Substitutions in a nanobody against an Alcanivoracaceae signalling protein

The target is the hybrid signal transduction histidine kinase and diguanylate cyclase/phosphodiesterase from Alcanivoracaceae.

Target sequence, possibly a single domain: MSRQEAVDLAVIQELKEVMGADFPRLVVSFVKDGEQRLRAIQGGLVAADVEVVRQQAHSFKGSSGNLGAVRVSALCLEMESAARDGDLAVAASLFDPLREAFESARMRLESL

Starting nanobody, numbered sequentially along the chain: QVQLVESGGGLVQPGGRLRLSCAASGFTSPIALMQWYRQSPGTERELVAAIFSVNGLTDYGDSVKGRFTISRDNAKTTVYLEMNSLKPEDTATYYCSAKASREDYWGRGTQVTVSS

No experiment stands behind these structures or binding outcomes; all are computed predictions.

1. Our calculations indicate that D59W, in the binder's CDR2 loop, strongly disfavors complex formation. The aspartate only grazes target K32, and with tryptophan there is no reliable model of the complex. A bulky, uncharged ring may suit this charged surface poorly, although so faint a contact cannot explain the size of the loss. The starting design remains the parent sequence.

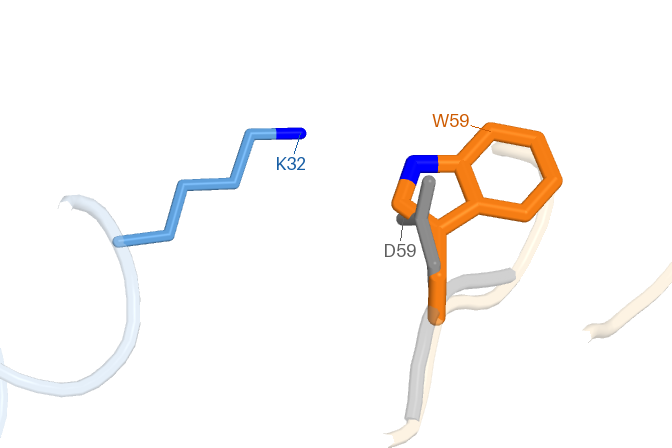
D59W laid onto the earlier pose near target K32, with the old side chain in gray, the new one in orange and the target in blue. The close-ups each come from a single predicted structure, whose polar contacts are dashed; the description keeps to bonds found in a majority of the models.

2. Computed for L57T, also in CDR2: tighter binding to the target. Leucine lies against target F30 and D33, whereas threonine rests against D33 and S29 and forms a hydrogen bond to the serine. A small side chain with a hydroxyl probably fits these polar neighbours better than a pure hydrocarbon does. L57T enters the parent sequence.

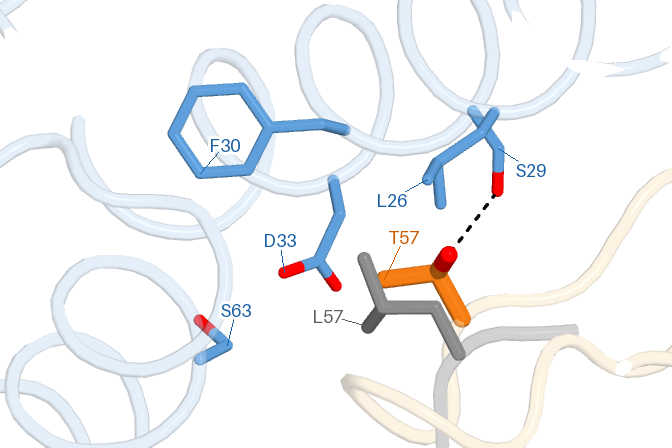
L57T with target L26, S29, F30, D33 and S63.

3. It would seem that V54K, in CDR2, leaves predicted affinity much lower. Valine sits against target L15, L26 and N66, with a backbone hydrogen bond to N66. The lysine mutant cannot be placed with confidence. One reading is that the loop, as it stands, holds position 54 too close to the leucines to accommodate a long, charged side chain. Valine stays.

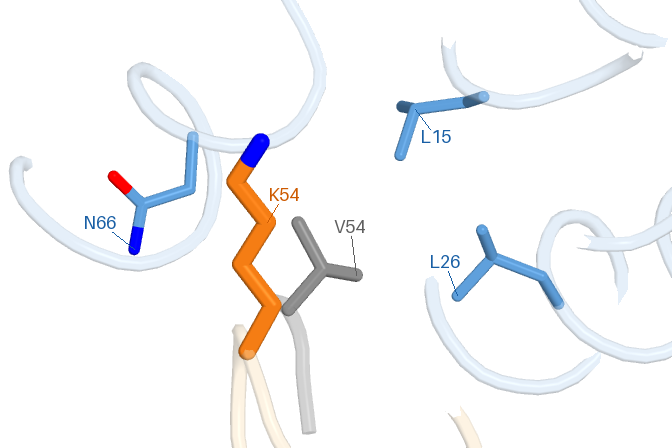
V54K laid onto the earlier pose, with target L15, L26 and N66.

4. The V54L mutant is predicted to bind far less tightly than the parent sequence. Leucine keeps the contact with target L15 and the backbone hydrogen bond to N66, but loses valine's close fit against L26 and N66. Both side chains are hydrophobic, so size or shape is the likelier problem. The substitution is dropped.

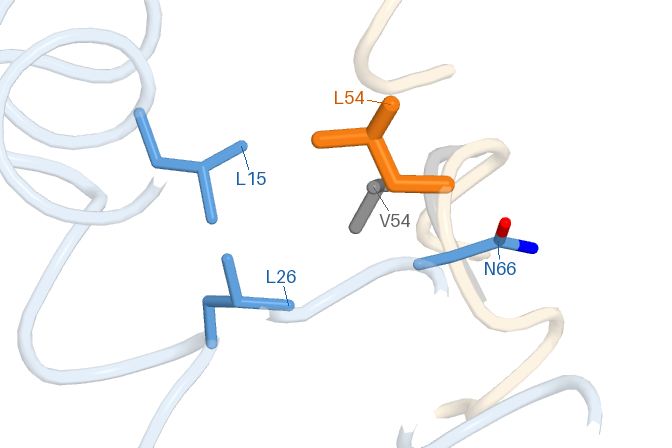
V54L with target L15, L26 and N66.

5. Our calculations indicate that T57H strongly disfavors complex formation. Histidine still touches target S29 and hydrogen-bonds to it, but gives up the contact with D33. A salt bridge that binder D59 makes with target K32 in the parent complex also disappears. The larger ring may displace this stretch of the loop, at a cost that the surviving hydrogen bond cannot cover. Threonine stays.

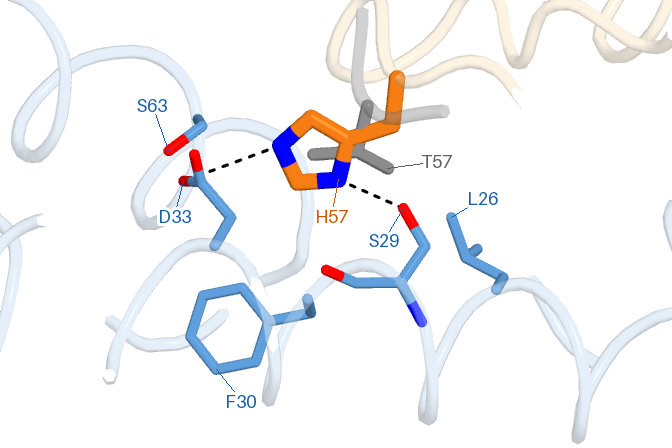
T57H with target S29, F30, D33 and their neighbours.

6. Computed for N55P, in CDR2: tighter binding. Asparagine touches only target S63, while proline also reaches L26, F30 and L67 and makes a backbone hydrogen bond to N66. In exchange, binder V54 loses its contact with target L26 and its own backbone bond to N66. The compact, nonpolar ring appears to suit this hydrophobic patch, and it may also stiffen the loop. N55P joins L57T in the parent sequence.

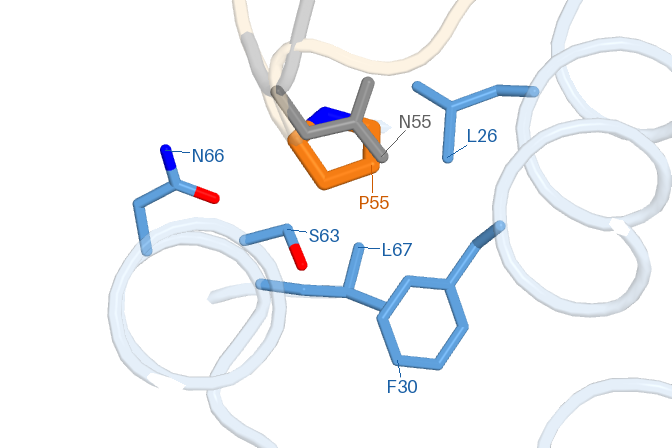
N55P with target L26, F30, S63, N66 and L67.

7. It would seem that V54K, now beside P55, leaves predicted affinity about where it was. Valine here contacts target L15, N66 and L67, and lysine keeps the first two. Compare mutant 3, where the same substitution is very costly: the two backgrounds differ only at position 55. With proline covering target L26, position 54 may have more freedom to carry a charge. The parent sequence keeps valine.

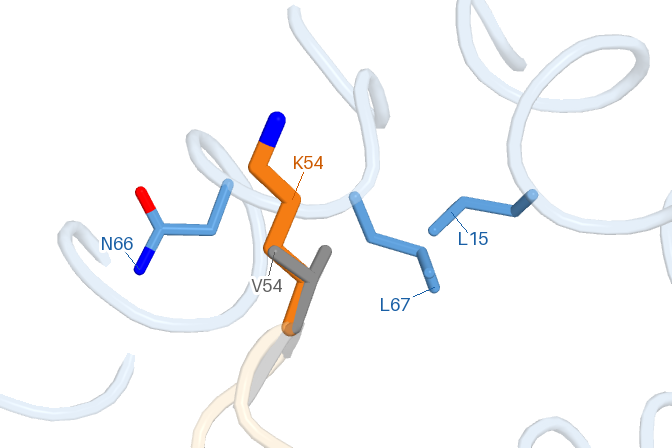
V54K with target L15, N66 and L67.

8. The F52Y mutant, altered in CDR2, is expected to bind far less tightly than the parent sequence. Phenylalanine nestles among target M19, R25, L26 and S29, and the tyrosine version yields no dependable complex. Tyrosine adds only a hydroxyl, which suggests that the site has no room for it or no partner to offset its burial. Phenylalanine stays.

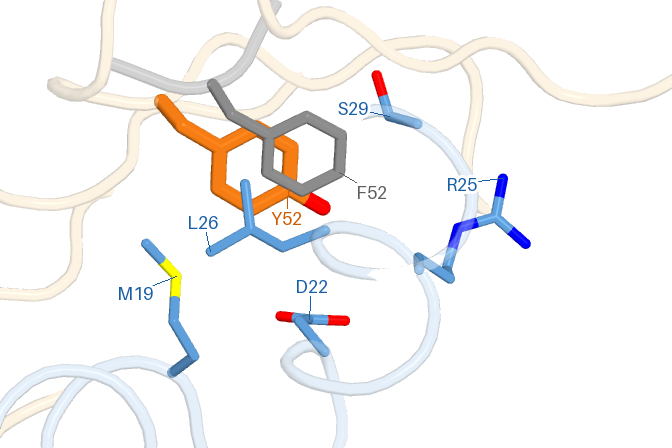
F52Y with target M19, D22, R25, L26 and S29.

9. Our calculations indicate that V54H strongly disfavors complex formation. Of valine's target partners, L15, N66 and L67, histidine retains only L15. Lysine loses L67 without penalty in mutant 7, so the loss of N66 is the more telling difference. A rigid ring may be unable to settle where a flexible chain can. The parent sequence is unchanged.

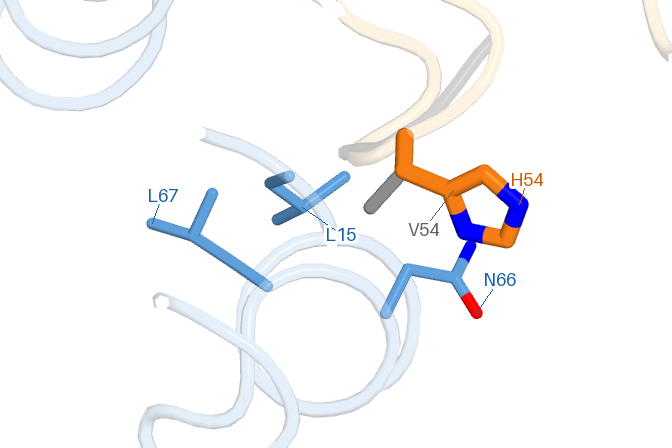
V54H with target L15, N66 and L67.

10. Computed for T57G: much weaker binding. Glycine removes the side chain that hydrogen-bonds to target S29 and lies against S29 and D33, and no trustworthy bound arrangement emerges. It may loosen the loop as well. Taken with leucine and histidine, this suggests that position 57 needs a side chain of modest size that engages both polar partners. Threonine is retained.

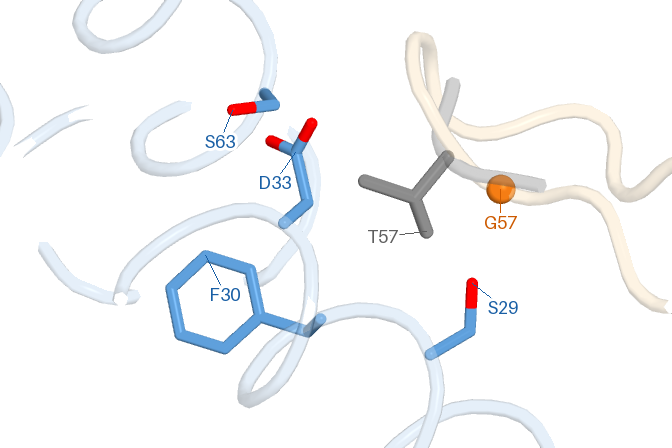
T57G with target S29, F30, D33 and S63.

11. It would seem that V54K/D59E leaves predicted affinity higher. Lysine again touches target L15 and N66 and gives up L67. At position 59, aspartate only brushes target K32 in the parent complex, whereas glutamate, one methylene longer, forms a salt bridge with target R25. Mutant 7 shows V54K alone to be neutral on this same parent sequence, so the gain points to D59E, though whether it needs the lysine is untested. Both substitutions are carried forward.

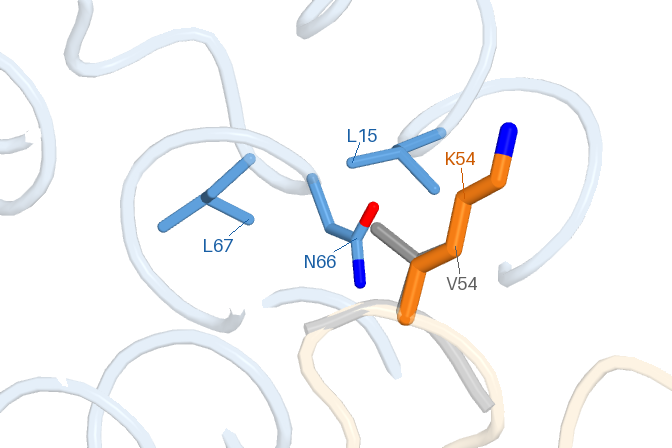
V54K with target L15, N66 and L67.

12. The K54T mutant is modelled as binding far less tightly than the parent sequence. Threonine keeps the contact with target N66 but loses L15, and binder T57 no longer fits closely against target S29. The short, polar side chain presumably cannot replace lysine's hydrocarbon stem at L15. Together with mutant 9, this suggests that position 54 needs to touch both L15 and N66. Lysine stays.

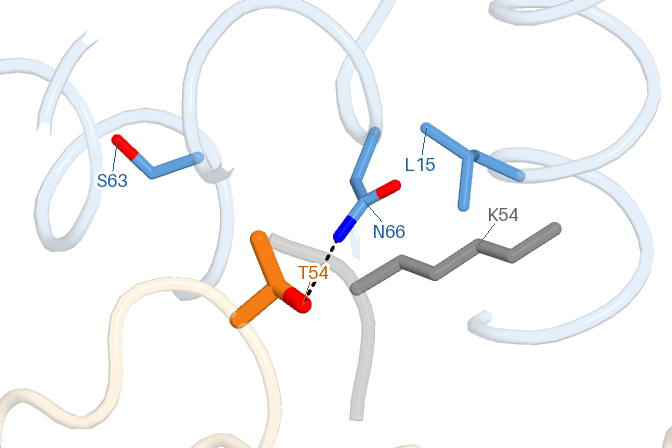
K54T with target L15, S63 and N66.

13. Our calculations indicate that P55M disfavors complex formation. Methionine still covers target L26, F30 and L67, but not S63. Next door, binder K54 gains a backbone hydrogen bond to target N66 and loses touch with L15. Keeping the hydrophobic patch covered may limit the damage, while proline probably holds the loop in a more useful shape. Proline is retained.

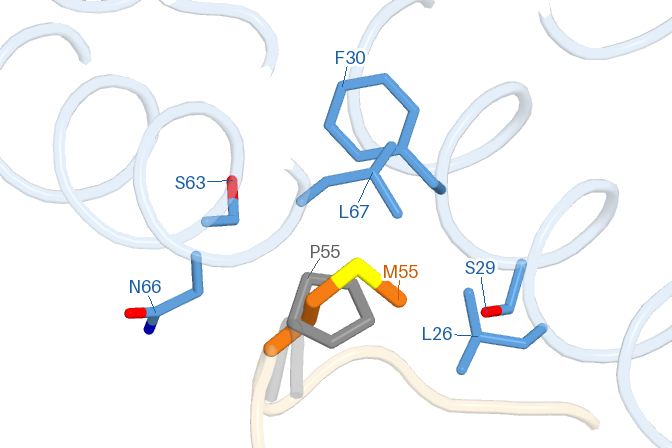
P55M with target L26, S29, F30, S63, N66 and L67.

14. Computed for L33F/E59L, in CDR1 and CDR2 respectively: much weaker binding. In the parent complex, binder L33 rests on target M19 and D22, and binder E59 pairs with target R25. The mutant has no convincing placement. Phenylalanine may crowd its site, and leucine cannot form a salt bridge, but neither substitution is tested alone, so the blame cannot be divided. Neither is kept.

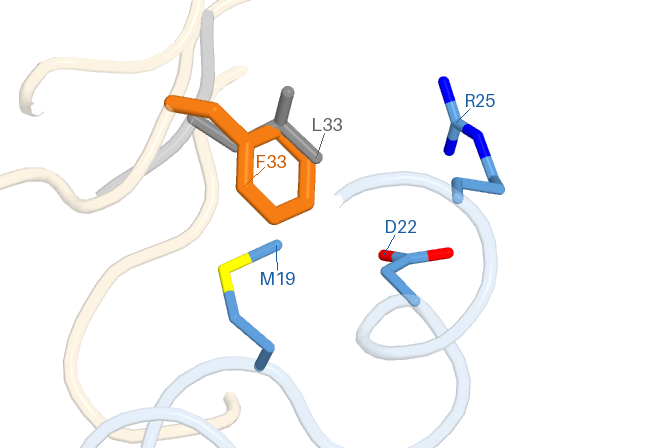
L33F laid onto the earlier pose, with target M19, D22 and R25.

15. It would seem that F52D/T57F leaves predicted affinity much lower. Aspartate puts a charge where the aromatic ring meets target M19, R25, L26 and S29. Phenylalanine replaces a threonine that hydrogen-bonds to target S29 and also touches F30 and D33. Either change could plausibly do harm, and with no reliable structure or matching single mutants their effects cannot be separated. Both are discarded.

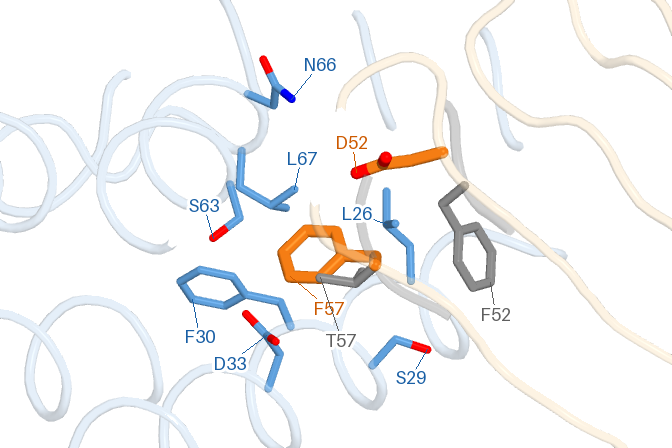
F52D/T57F with target L26, S29, F30, D33 and their neighbours.

16. The A50S mutant, altered in CDR2, is predicted to bind less tightly than the parent sequence. Alanine scarcely reaches target R25, while serine forms a hydrogen bond to it. Elsewhere, binder K54 loses its contact with target N66. The new bond may shift the loop or fail to repay the cost of stripping water from the hydroxyl; the contacts do not settle the matter. Alanine stays.

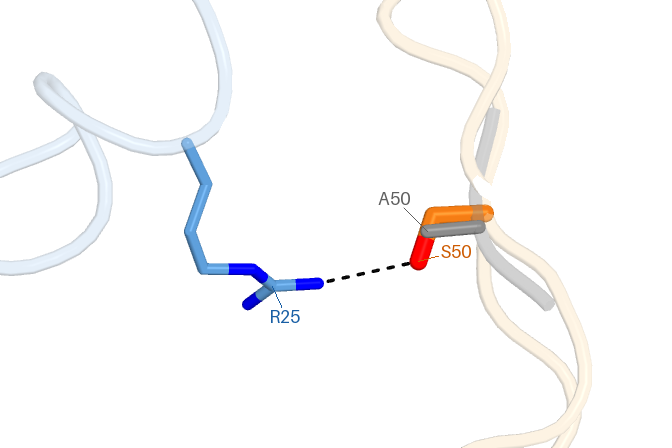
A50S with target R25.

17. Our calculations indicate that F52M strongly disfavors complex formation. The nanobody docks differently, with methionine against target Q42, L45, V46 and F95, in place of phenylalanine's partners M19, R25, L26 and S29. Hydrophobic character alone seems insufficient to hold the original site, which probably depends on the flat ring. The substitution is not kept.

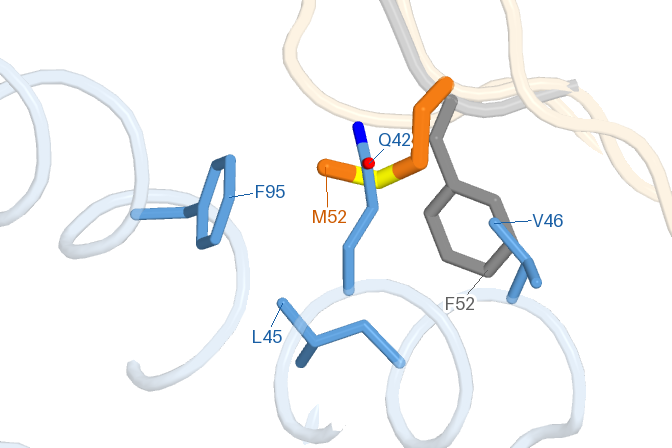
F52M with the old binder laid onto the new pose, showing target Q42, L45, V46 and F95.

The best design overall is mutant 11, which carries V54K/N55P/L57T/D59E. It is predicted to bind far more tightly than the starting nanobody, and its interface is modelled with confidence.

Final sequence: QVQLVESGGGLVQPGGRLRLSCAASGFTSPIALMQWYRQSPGTERELVAAIFSKPGTTEYGDSVKGRFTISRDNAKTTVYLEMNSLKPEDTATYYCSAKASREDYWGRGTQVTVSS

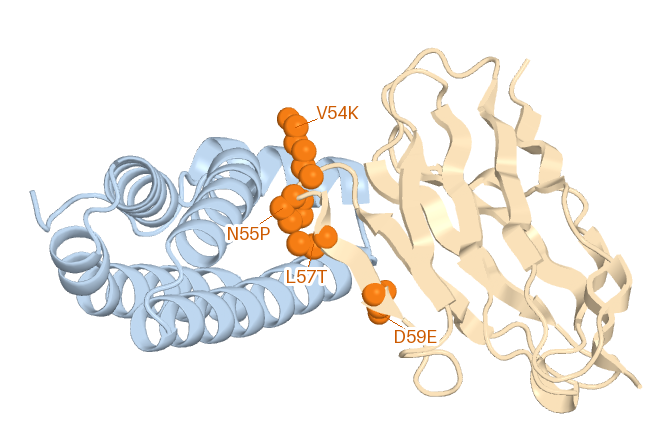
The whole final complex, with the target in pale blue, the binder in pale orange and the side chains that differ from the start as orange spheres.

The predictions favor a binder whose CDR2 fits closely against the target's helices. They call for phenylalanine at binder position 52, against target M19, R25, L26 and S29, and for a compact, nonpolar proline at 55, over target L26, F30, S63 and L67. Position 57 does best with threonine, which hydrogen-bonds to target S29 while touching D33, and position 59 with a glutamate that reaches target R25. Position 54 should span target L15 and N66, as valine does and as lysine does when proline follows it.

Other binder residues support this core in the model. L33 and K99 lie against target M19 and D22, with K99 forming a salt bridge to D22. Binder Q35 hydrogen-bonds to target R25, and binder R102 to the target backbone at E17 and V18. None of these is varied alone, so their preferences remain open.

The predictions argue against replacing binder F52, even with tyrosine or methionine. They also disfavor leucine, histidine or threonine at 54, methionine in place of proline at 55, glycine or histidine at 57, and tryptophan at 59. As serine at 50 illustrates, an added hydrogen bond need not improve predicted binding, so each substitution is best judged by its effect on the whole loop.